User: The target is acylphosphatase from Thermogymnomonas acidicola: MGMKSYRVRFFGRVQGVNFRRSTADMARRLGVRGWVMNMPDGSVEALLQGPEERVRELVDYCRTSIRLASVTRVQLEEVEAEEFMDFTVRL

The starting binder is an antibody Fv, with a heavy and a light chain: VH: QVQLVQSGAEVKKPGSSVKVSCRASGGKFSTYATSWVRQAPGQGLEWMGGILPFFGTTHYAQKFQGRVTITADASTSTAYMELSSLRSEDTAVYYCARDWGELTPGGIFAPNSLDYWGQGTLVTVSS VL: AIRMTQSPSSVSASVGDRVTITCRASQSVNNNFAWYQQKPGKAPKLLIYSSTLKGSGVPSRFSGSGSGTDFTLTISSLQPEDFATYYCQQEDGSPLTFGPGTKVDIK

Computed backbone of the complex, before any changes:
């Protein structure tokens, strides 16, 4: 089973707490591609591209292990997306 | 188009178990939760529990805790509900439904709205 | 568990009538509230979610309102295909709970 793409939205205290950088660092370690960005409503959205197990590991890390963050809700949907070669932080 | 197709009707003896399958088509099975709701003859709807396969997390209504087991097989896009120690009051139509439920901070599935439903599976428990 | 009540338990109505169904939750559920339509022998169909938002393919004659503990489903002009049982549901707490249903019958 190859690469799949997932749109994920993290809610809670997730902006201004190093969330995007922590997500990007872990994504690169796991070989997950895509992007992460702050949303106007205070949430963080990411597009995560990789094997389902690696994407799940990344989402679990983001939900539980970013010290200054407090994630209260996670939305996740499999989507169609173009192929990415890296993982970027978007503004 | 999302479709949920359930296994056929069953007649069971008290004390036995039943396992109902729910095969999803139309994609995205692993990232949507599947909930199970039953409806006894002439009665309303009762949520039993659900599973969010992507995270491997389940949530059962306390009333059914210990008697219900909900599983999923992402490779076949199929959810299963098994109810054990059947009694006559378990006679009902059992529905699966796609659930907009989300992962909570505790890592459990929190159920929500049910947008697509299976056709229902009648389970009759009689001596 | 959050208890749900519905009123009326049944209503007889004619095509073209305005039908109003109410539901009350035993505690505030904010806007975490849905309505379902069920025809005899069929699975329920989602009509309204988040108290006011229409599900996919739901005709404009259906509308939902309310927040907190009191919620209303309105059918502005009843059509022949609307004769069914309607259930409310709270989705704020676990377990999900449904109202006892309101049957809308032909007068």
């Amino acid at each position: 089973m190859g690469m799949k793409s997932y749109r994920v939205r993290f809610f809670g205290r997730v902006q201004g707490v190093n969330f995007r950088r922590s997500t990007a660092d872990m994504a690169r370690r796991l070989g997950v591609r895509g992007w992460v960005m702050n949303m106007p409503d205070g949430s963080v959205e990411a597009l995560l591209q990789g094997p389902e197990e690696r994407v799940r590991e990344l989402v679990d890390y983001c939900r539980t292990s970013i010290r200054l963050a407090s994630v209260t809700r996670v939305q996740l949907e499999e989507v169609e997306a173009e192929e990415f070669m890296d993982f970027t932080v978007r503004l | 188009q999302v479709q949920l197709v359930q296994s056929g009707a069953e007649v069971k003896k008290p004390g036995s178990s039943v396992k109902v399958s729910c095969r999803a088509s139309g994609g995205k099975f692993s990232t949507y939760a599947t909930s199970w709701v039953r409806q006894a003859p002439g009665q309303g709807l009762e949520w039993m529990g659900g599973i969010l396969p992507f995270f491997g997390t389940t949530h059962y209504a306390q009333k059914f805790q210990g008697r219900v087991t909900i599983t999923a097989d992402a490779s076949t896009s199929t959810a299963y509900m098994e109810l054990s120690s059947l009694r006559s009051e378990d006679t009902a139509v059992y529905y699966c439904a796609r659930d907009w439920g989300e992962l909570t901070p505790g890592g459990i599935f929190a159920p929500n709205s049910l947008d697509y439903w299976g056709q229902g599976t009648l389970v009759t428990v009689s001596s | 568990a959050i208890r749900m009540t519905q009123s009326p338990s049944s209503v007889s109505a004619s095509v073209g009538d305005r039908v109003t169904i109410t539901c009350r939750a035993s505690q505030s559920v904010n806007n975490n509230f849905a309505w379902y339509q069920q025809k005899p022998g069929k699975a329920p169909k989602l009509l309204i979610y988040s108290s006011t938002l229409k599900g996919s393919g739901v005709p404009s004659r259906f509308s939902g309102s309310g927040s907190g503990t009191d919620f209303t489903l309105t059918i502005s002009s009843l059509q022949p295909e609307d004769f069914a049982t309607y259930y409310c549901q709270q989705e704020d707490g676990s377990p999900l709970t449904f109202g006892p249903g309101t049957k809308v019958d032909i007068k």

Where do they meet?

Reply: The site spans a target helix, from Glu52 to Arg63, and strands bearing Tyr6 and Thr72 through Glu78. Numbering is sequential along each chain. All structures and outcomes here are computed rather than measured, and may be mistaken.

The heavy chain makes the contacts. In CDR-H1, Lys28 and Thr31 lie by target Glu77 and Glu78. In CDR-H2, Phe54 and Phe55 rest against the helix. In CDR-H3, Glu102, Leu103 and Pro105 follow the strand from target Thr72 to Gln75.

User: Does heavy G56R reduce affinity for the target?

Reply: No, predicted affinity increases, and this candidate becomes the incumbent, the design that further substitutions build on. The CDR-H2 glycine has no lasting contact, while the arginine sits near target Arg56. Like charges normally repel, so the contacts do not explain the gain.

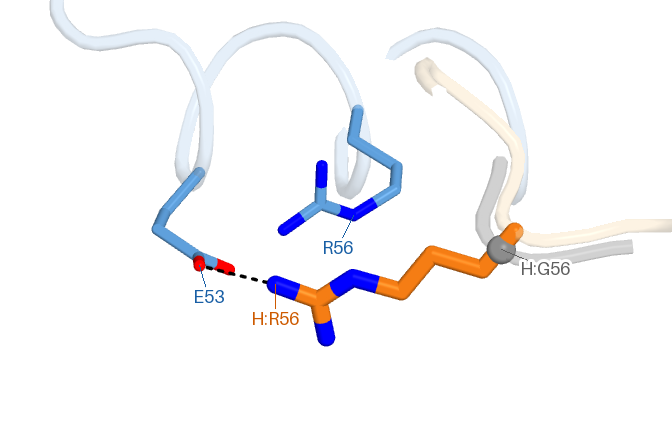
Heavy G56R near target Glu53 and Arg56, with the old residue gray, the new one orange and target residues blue. Dashes in these pictures mark polar contacts in a single prediction; the text goes by what most predictions agree on, which may be fewer bonds.

User: Claim: heavy F54L and the incumbent bind about equally. True or false?

Reply: False; the candidate is predicted to bind far worse. Heavy Phe54 nestles among target Tyr6, Glu52, Val55, Arg56 and Leu76, and its backbone hydrogen-bonds to that arginine. With leucine, no reliable binding arrangement emerges. Leucine is hydrophobic too, so the ring's shape probably matters.

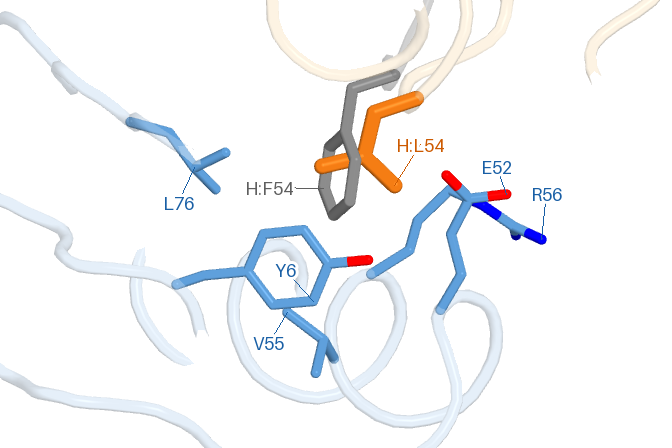
Heavy F54L among target Tyr6, Glu52, Val55, Arg56 and Leu76.

User: Is the candidate with heavy T31I, F55Y and R56E a poorer binder?

Reply: Yes, far poorer in the predictions. In the incumbent, heavy Thr31 touches target Tyr6 and Leu76 and hydrogen-bonds to the Glu78 backbone, while heavy Phe55 covers target Val59 and Leu76. The substitutions remove one hydroxyl, add another by a hydrophobic patch and reverse a charge. The candidate's placement is uncertain, and no single change can be blamed.

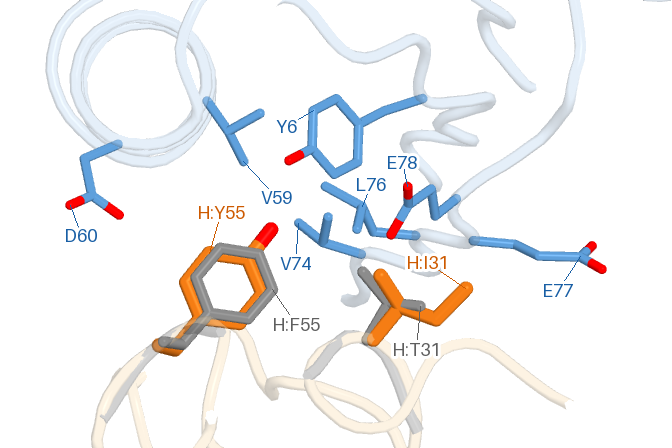
Heavy F55Y and T31I overlaid on the earlier pose, near target Tyr6, Val59, Leu76 and Glu78.

User: If the binder carries heavy F54W, P105I and G106D, does binding get stronger?

Reply: No, it is expected to weaken sharply, with no dependable model of the complex. Tryptophan may crowd the space that heavy Phe54 fills. However, the CDR-H3 changes also alter the loop beside target Arg63 and Thr72, so the cause stays open.

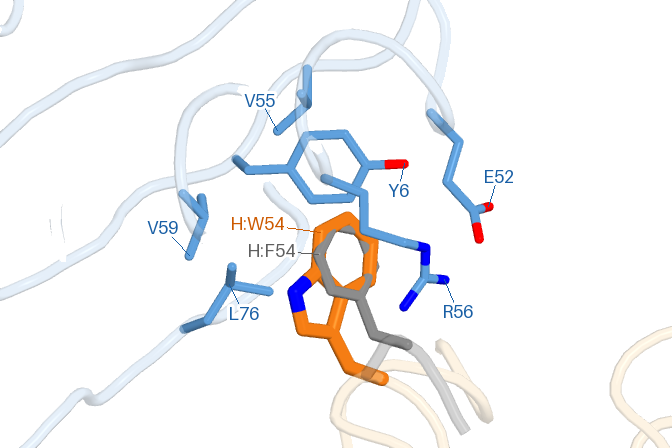
Heavy F54W with target Tyr6, Val55, Arg56, Val59 and Leu76.

User: Does heavy P105E give better affinity than the incumbent has?

Reply: Yes, better predicted affinity, and it joins G56R in the incumbent. Both residues lean on target Thr72, but a backbone hydrogen bond to target Arg63 gives way to one with the Thr72 backbone. Unlike proline, glutamate has a backbone NH and more freedom, so the benefit may come from strand pairing more than from charge.

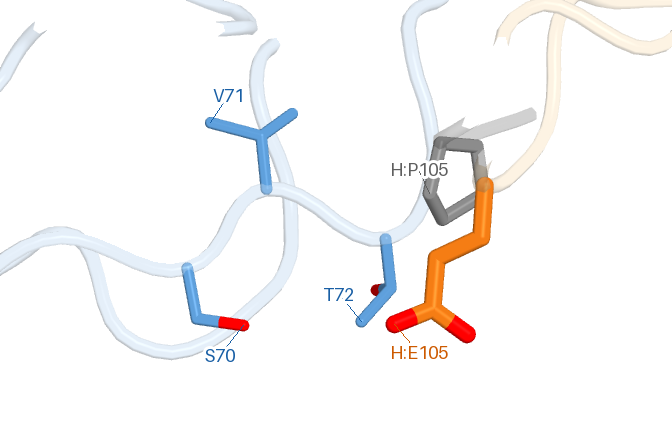
Heavy P105E beside target Ser70, Val71 and Thr72.

User: Can you tell me whether heavy F54G makes a weaker binder?

Reply: Yes, a much weaker one as modelled. Glycine removes the whole side chain lying between the target helix and Tyr6 and Leu76. The antibody finds no settled position, which suggests that the ring is an anchor.

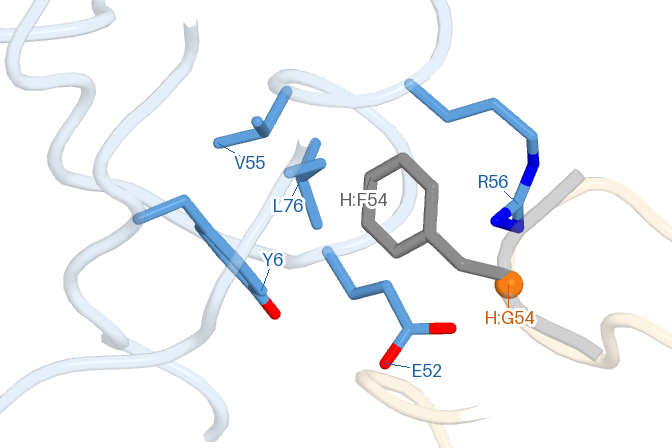
Heavy F54G overlaid on the earlier pose, with target Tyr6, Val55, Arg56 and Leu76.

User: Do heavy F54Y, R56S and L103K together reduce affinity?

Reply: Yes, computed affinity falls steeply, and the new contacts cannot be placed. Tyrosine adds a hydroxyl to the closely surrounded heavy Phe54 ring, serine removes the favorable arginine, and lysine brings a positive charge where heavy Leu103 meets target Arg63. Any of these could contribute.

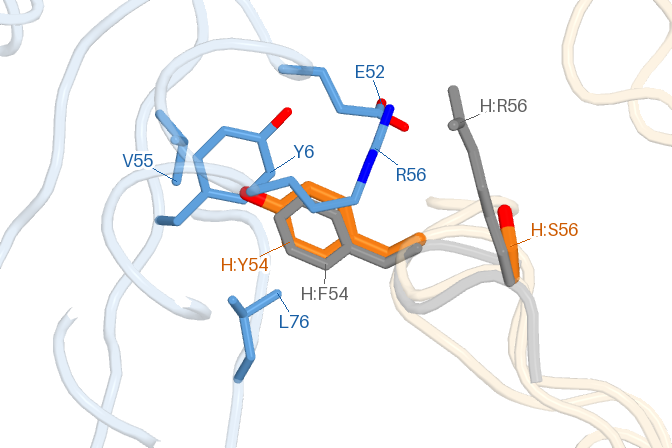
Heavy F54Y and R56S overlaid on the earlier pose, near target Tyr6, Glu52, Arg56 and Leu76.

User: Claim: heavy T104D binds about as well as the incumbent. True or false?

Reply: True, they are predicted to bind about equally, so the incumbent stays. Either residue at this CDR-H3 position only grazes target Thr72, which may explain the tolerance. Neighboring heavy Leu103 shifts its packing from target Arg63 to Val74.

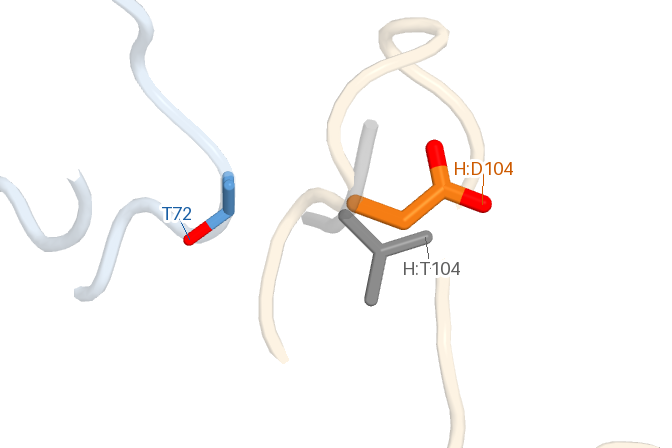
Heavy T104D beside target Thr72.

User: Is the heavy T31F candidate a poorer binder?

Reply: Yes, it is predicted to be far poorer. The small heavy Thr31 fits against target Tyr6 and Leu76, whereas phenylalanine yields no convincing complex. There is probably too little room for a ring.

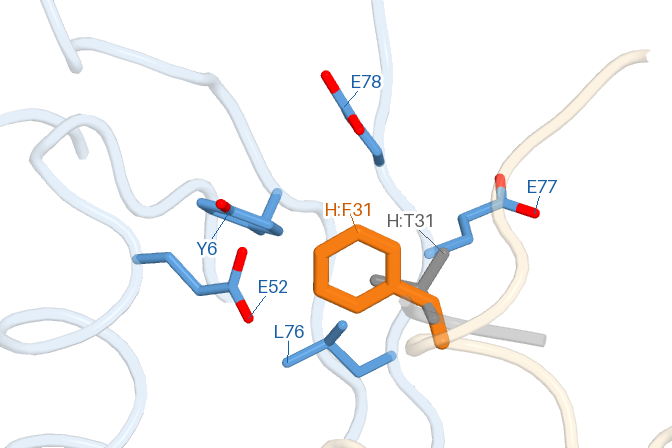
Heavy T31F near target Tyr6, Leu76, Glu77 and Glu78.

User: With heavy F55D, R56K and G107P, does binding get stronger?

Reply: No, modelled binding weakens greatly, and the bound arrangement is unresolved. Aspartate puts a charge where heavy Phe55 covers the hydrophobic target Val59 and Leu76, a plausible cost. That cannot be separated from the lysine swap or from stiffening CDR-H3 near target Arg63.

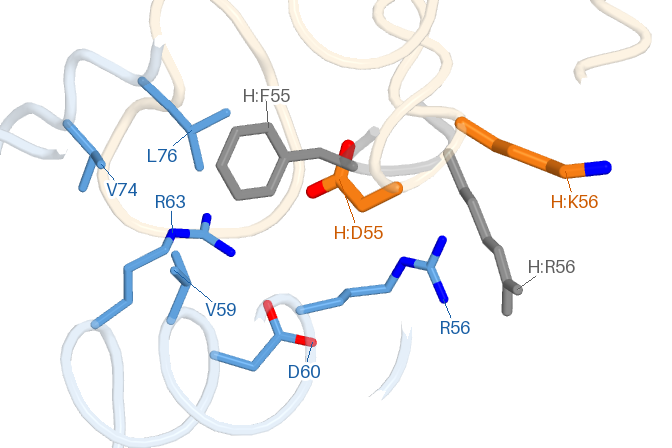
Heavy F55D and R56K near target Arg56, Val59, Arg63 and Leu76.

User: Does heavy F54V give better affinity than the incumbent has?

Reply: No, far poorer predicted affinity, with no trustworthy docking. Short, branched valine probably cannot reach from target Tyr6 and Leu76 to the helix as phenylalanine does.

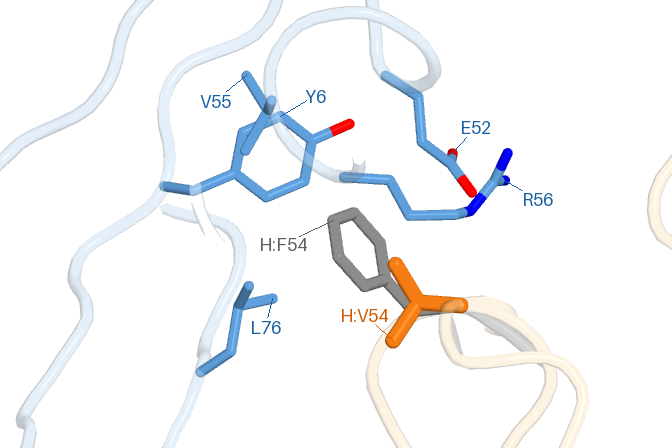
Heavy F54V among target Tyr6, Glu52, Val55, Arg56 and Leu76.

User: I wonder whether heavy K28Y, R56W and G106Y make a weaker binder.

Reply: Yes, weaker by prediction. Heavy Tyr28 still touches target Glu78 but lacks the lysine's hydrogen bond to its backbone, as well as the positive charge suited to that acidic stretch. Heavy Trp56 now lies against target Arg56, and heavy Tyr106 only skims target Arg63. Added contacts, including one between heavy Thr31 and target Glu77, apparently do not compensate, though each substitution's share is unknown.

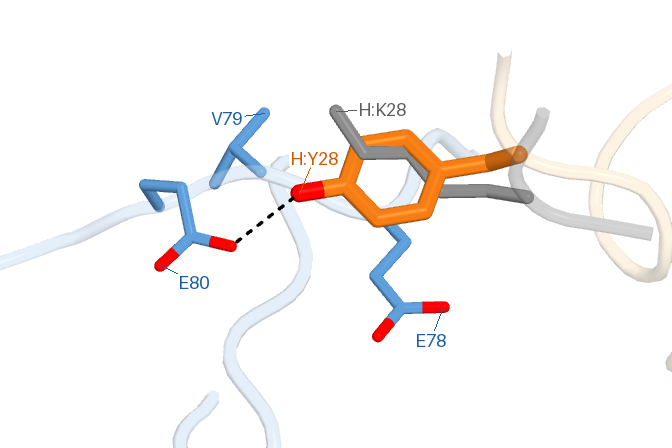
Heavy K28Y beside target Glu78, Val79 and Glu80.

User: Does heavy L103G reduce affinity?

Reply: Yes, predicted affinity drops greatly. Heavy Leu103 rests on target Arg63 and pairs its backbone with target Val74. Glycine could in principle keep that bond, yet no clear binding mode remains. Lost packing and a looser loop are both plausible reasons.

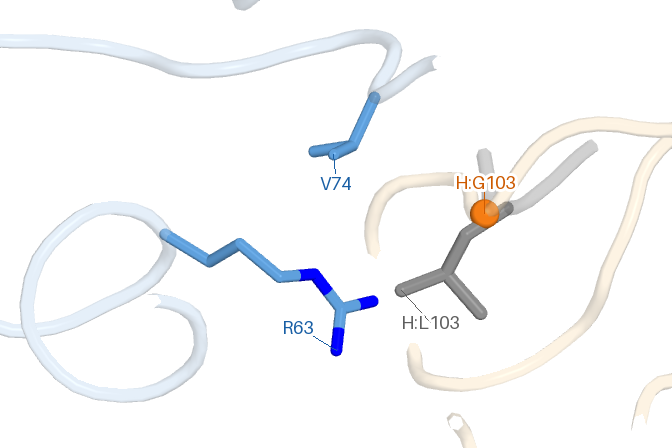
Heavy L103G with target Arg63 and Val74.

User: Claim: heavy T31P and the incumbent bind about equally. True or false?

Reply: False; the candidate is expected to bind worse. Threonine's packing against target Tyr6 and Leu76 gives way to glancing contact with Leu76, Glu77 and Glu78. Heavy Lys28 gains a salt bridge to target Glu78, but that seems not to offset the looser fit.

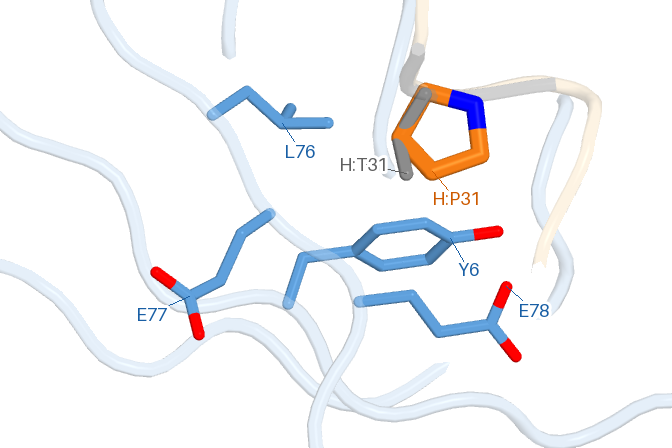
Heavy T31P near target Tyr6, Leu76, Glu77 and Glu78.

User: Is the heavy L103Y candidate a poorer binder?

Reply: Yes, far poorer as computed. Yet tyrosine keeps the backbone bond to target Val74, lies against both Val74 and Arg63, and adds a hydrogen bond to the latter. The contacts do not explain the loss, and a busier interface need not be a better one.

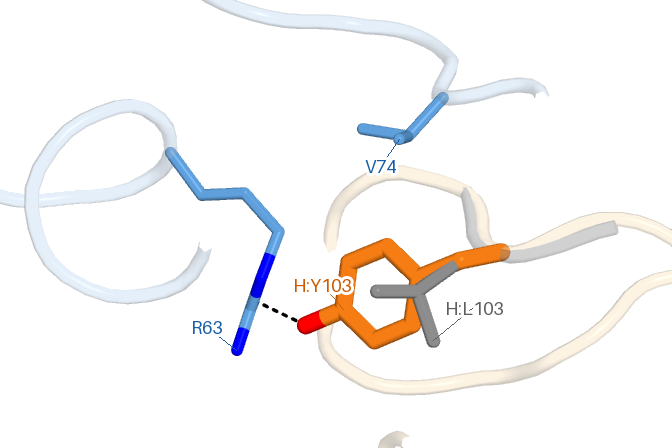
Heavy L103Y with target Arg63 and Val74.

User: If the binder carries heavy S30R, W100R and T104D, does binding get stronger?

Reply: Yes, it is predicted to get much stronger, and all three enter the incumbent. In CDR-H1, Arg30 replaces serine's hydrogen bond to target Glu52 with a salt bridge. In CDR-H3, Arg100 brushes target Gln75 where tryptophan has no stable contact, and Asp104 stays at the edge of target Thr72. Heavy Gly101 gains a backbone pairing with target Leu76, while heavy Leu103 leaves target Arg63.

T104D alone changes little, which points toward the arginines, but neither is tested by itself.

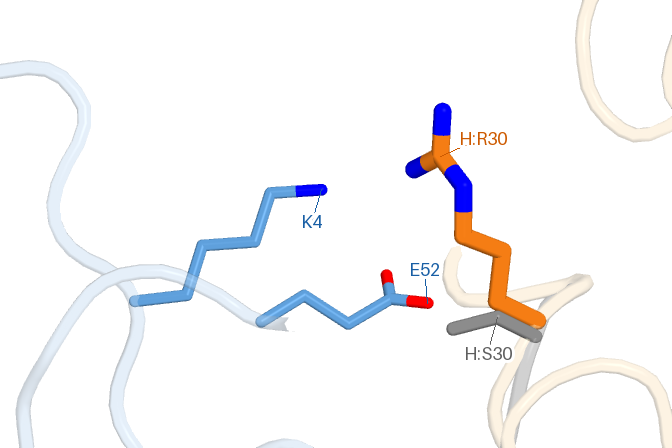
Heavy S30R near target Lys4 and Glu52.

User: Does heavy E102P give better affinity than this incumbent has?

Reply: No, much poorer modelled affinity. Heavy Glu102 forms a salt bridge with target Arg73 and a hydrogen bond with Gln75. Proline touches both but can make neither bond. The pairing of heavy Gly101 with target Leu76 also disappears, suggesting a distorted loop.

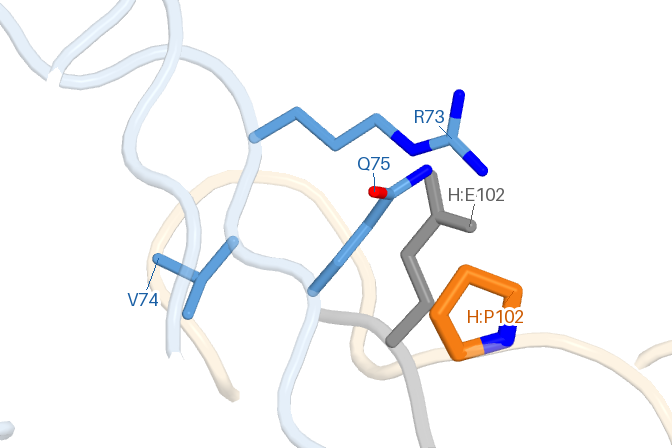
Heavy E102P beside target Arg73, Val74 and Gln75.

User: Can you tell me whether heavy R56S, R100F and D104S make a weaker binder?

Reply: Yes, a far weaker one in the predictions. Heavy Ser56 and Phe100 make no consistent contact, and heavy Ser104 only grazes target Thr72. The bond between heavy Gly101 and target Leu76 is again lost, and heavy Arg30 approaches the like-charged target Arg56. Peripheral residues may help position the loops, though their effects are not separated here.

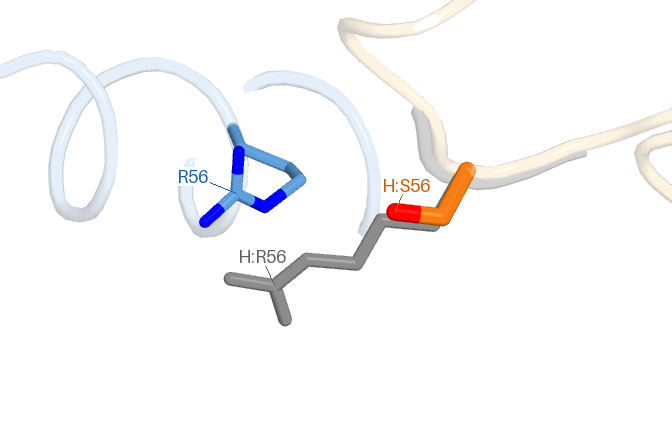
Heavy R56S near target Arg56.

User: Which design is best overall?

Reply: The one with heavy S30R, G56R, W100R, T104D and P105E and an unchanged light chain. It is predicted to bind far better than the start, with a confidently modelled interface.

Its sequence is: VH: QVQLVQSGAEVKKPGSSVKVSCRASGGKFRTYATSWVRQAPGQGLEWMGGILPFFRTTHYAQKFQGRVTITADASTSTAYMELSSLRSEDTAVYYCARDRGELDEGGIFAPNSLDYWGQGTLVTVSS VL: AIRMTQSPSSVSASVGDRVTITCRASQSVNNNFAWYQQKPGKAPKLLIYSSTLKGSGVPSRFSGSGSGTDFTLTISSLQPEDFATYYCQQEDGSPLTFGPGTKVDIK

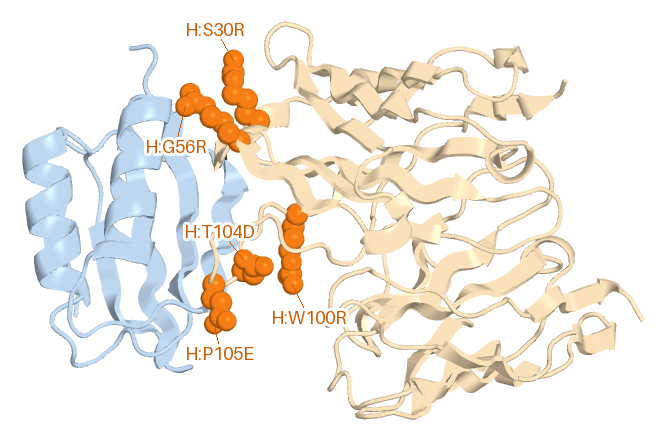
The final complex, with the target pale blue, the binder pale orange and side chains that differ from the start as orange spheres.

User: What does this target want from a binder?

Reply: The predictions favor a hydrophobic anchor beside a paired backbone. The anchor is phenylalanine at heavy 54, between the target helix and Tyr6 and Leu76, where leucine, valine and glycine each fare far worse. Heavy Phe55 extends that patch over target Val59, though its replacements appear only in combinations. Heavy 31 suits a small threonine.

Along the strand, the favored CDR-H3 pairs the backbones of heavy Gly101, Leu103 and Glu105 with target Leu76, Val74 and Thr72. Leucine is preferred at heavy 103, and glutamate over proline at heavy 105, while heavy 104 accepts threonine or aspartate.

Around this core, the predictions favor complementary charges: heavy Glu102 with target Arg73, heavy Arg30 with target Glu52, and heavy Lys28 by target Glu78, although only the first is tested alone. Arginine at heavy 56 helps for reasons the contacts leave unclear, and arginine at heavy 100 belongs to the best combination.

They argue against shrinking heavy Phe54, putting a bulky ring at heavy 31 or 103, stripping heavy 103 to glycine, and placing proline at heavy 31 or 102.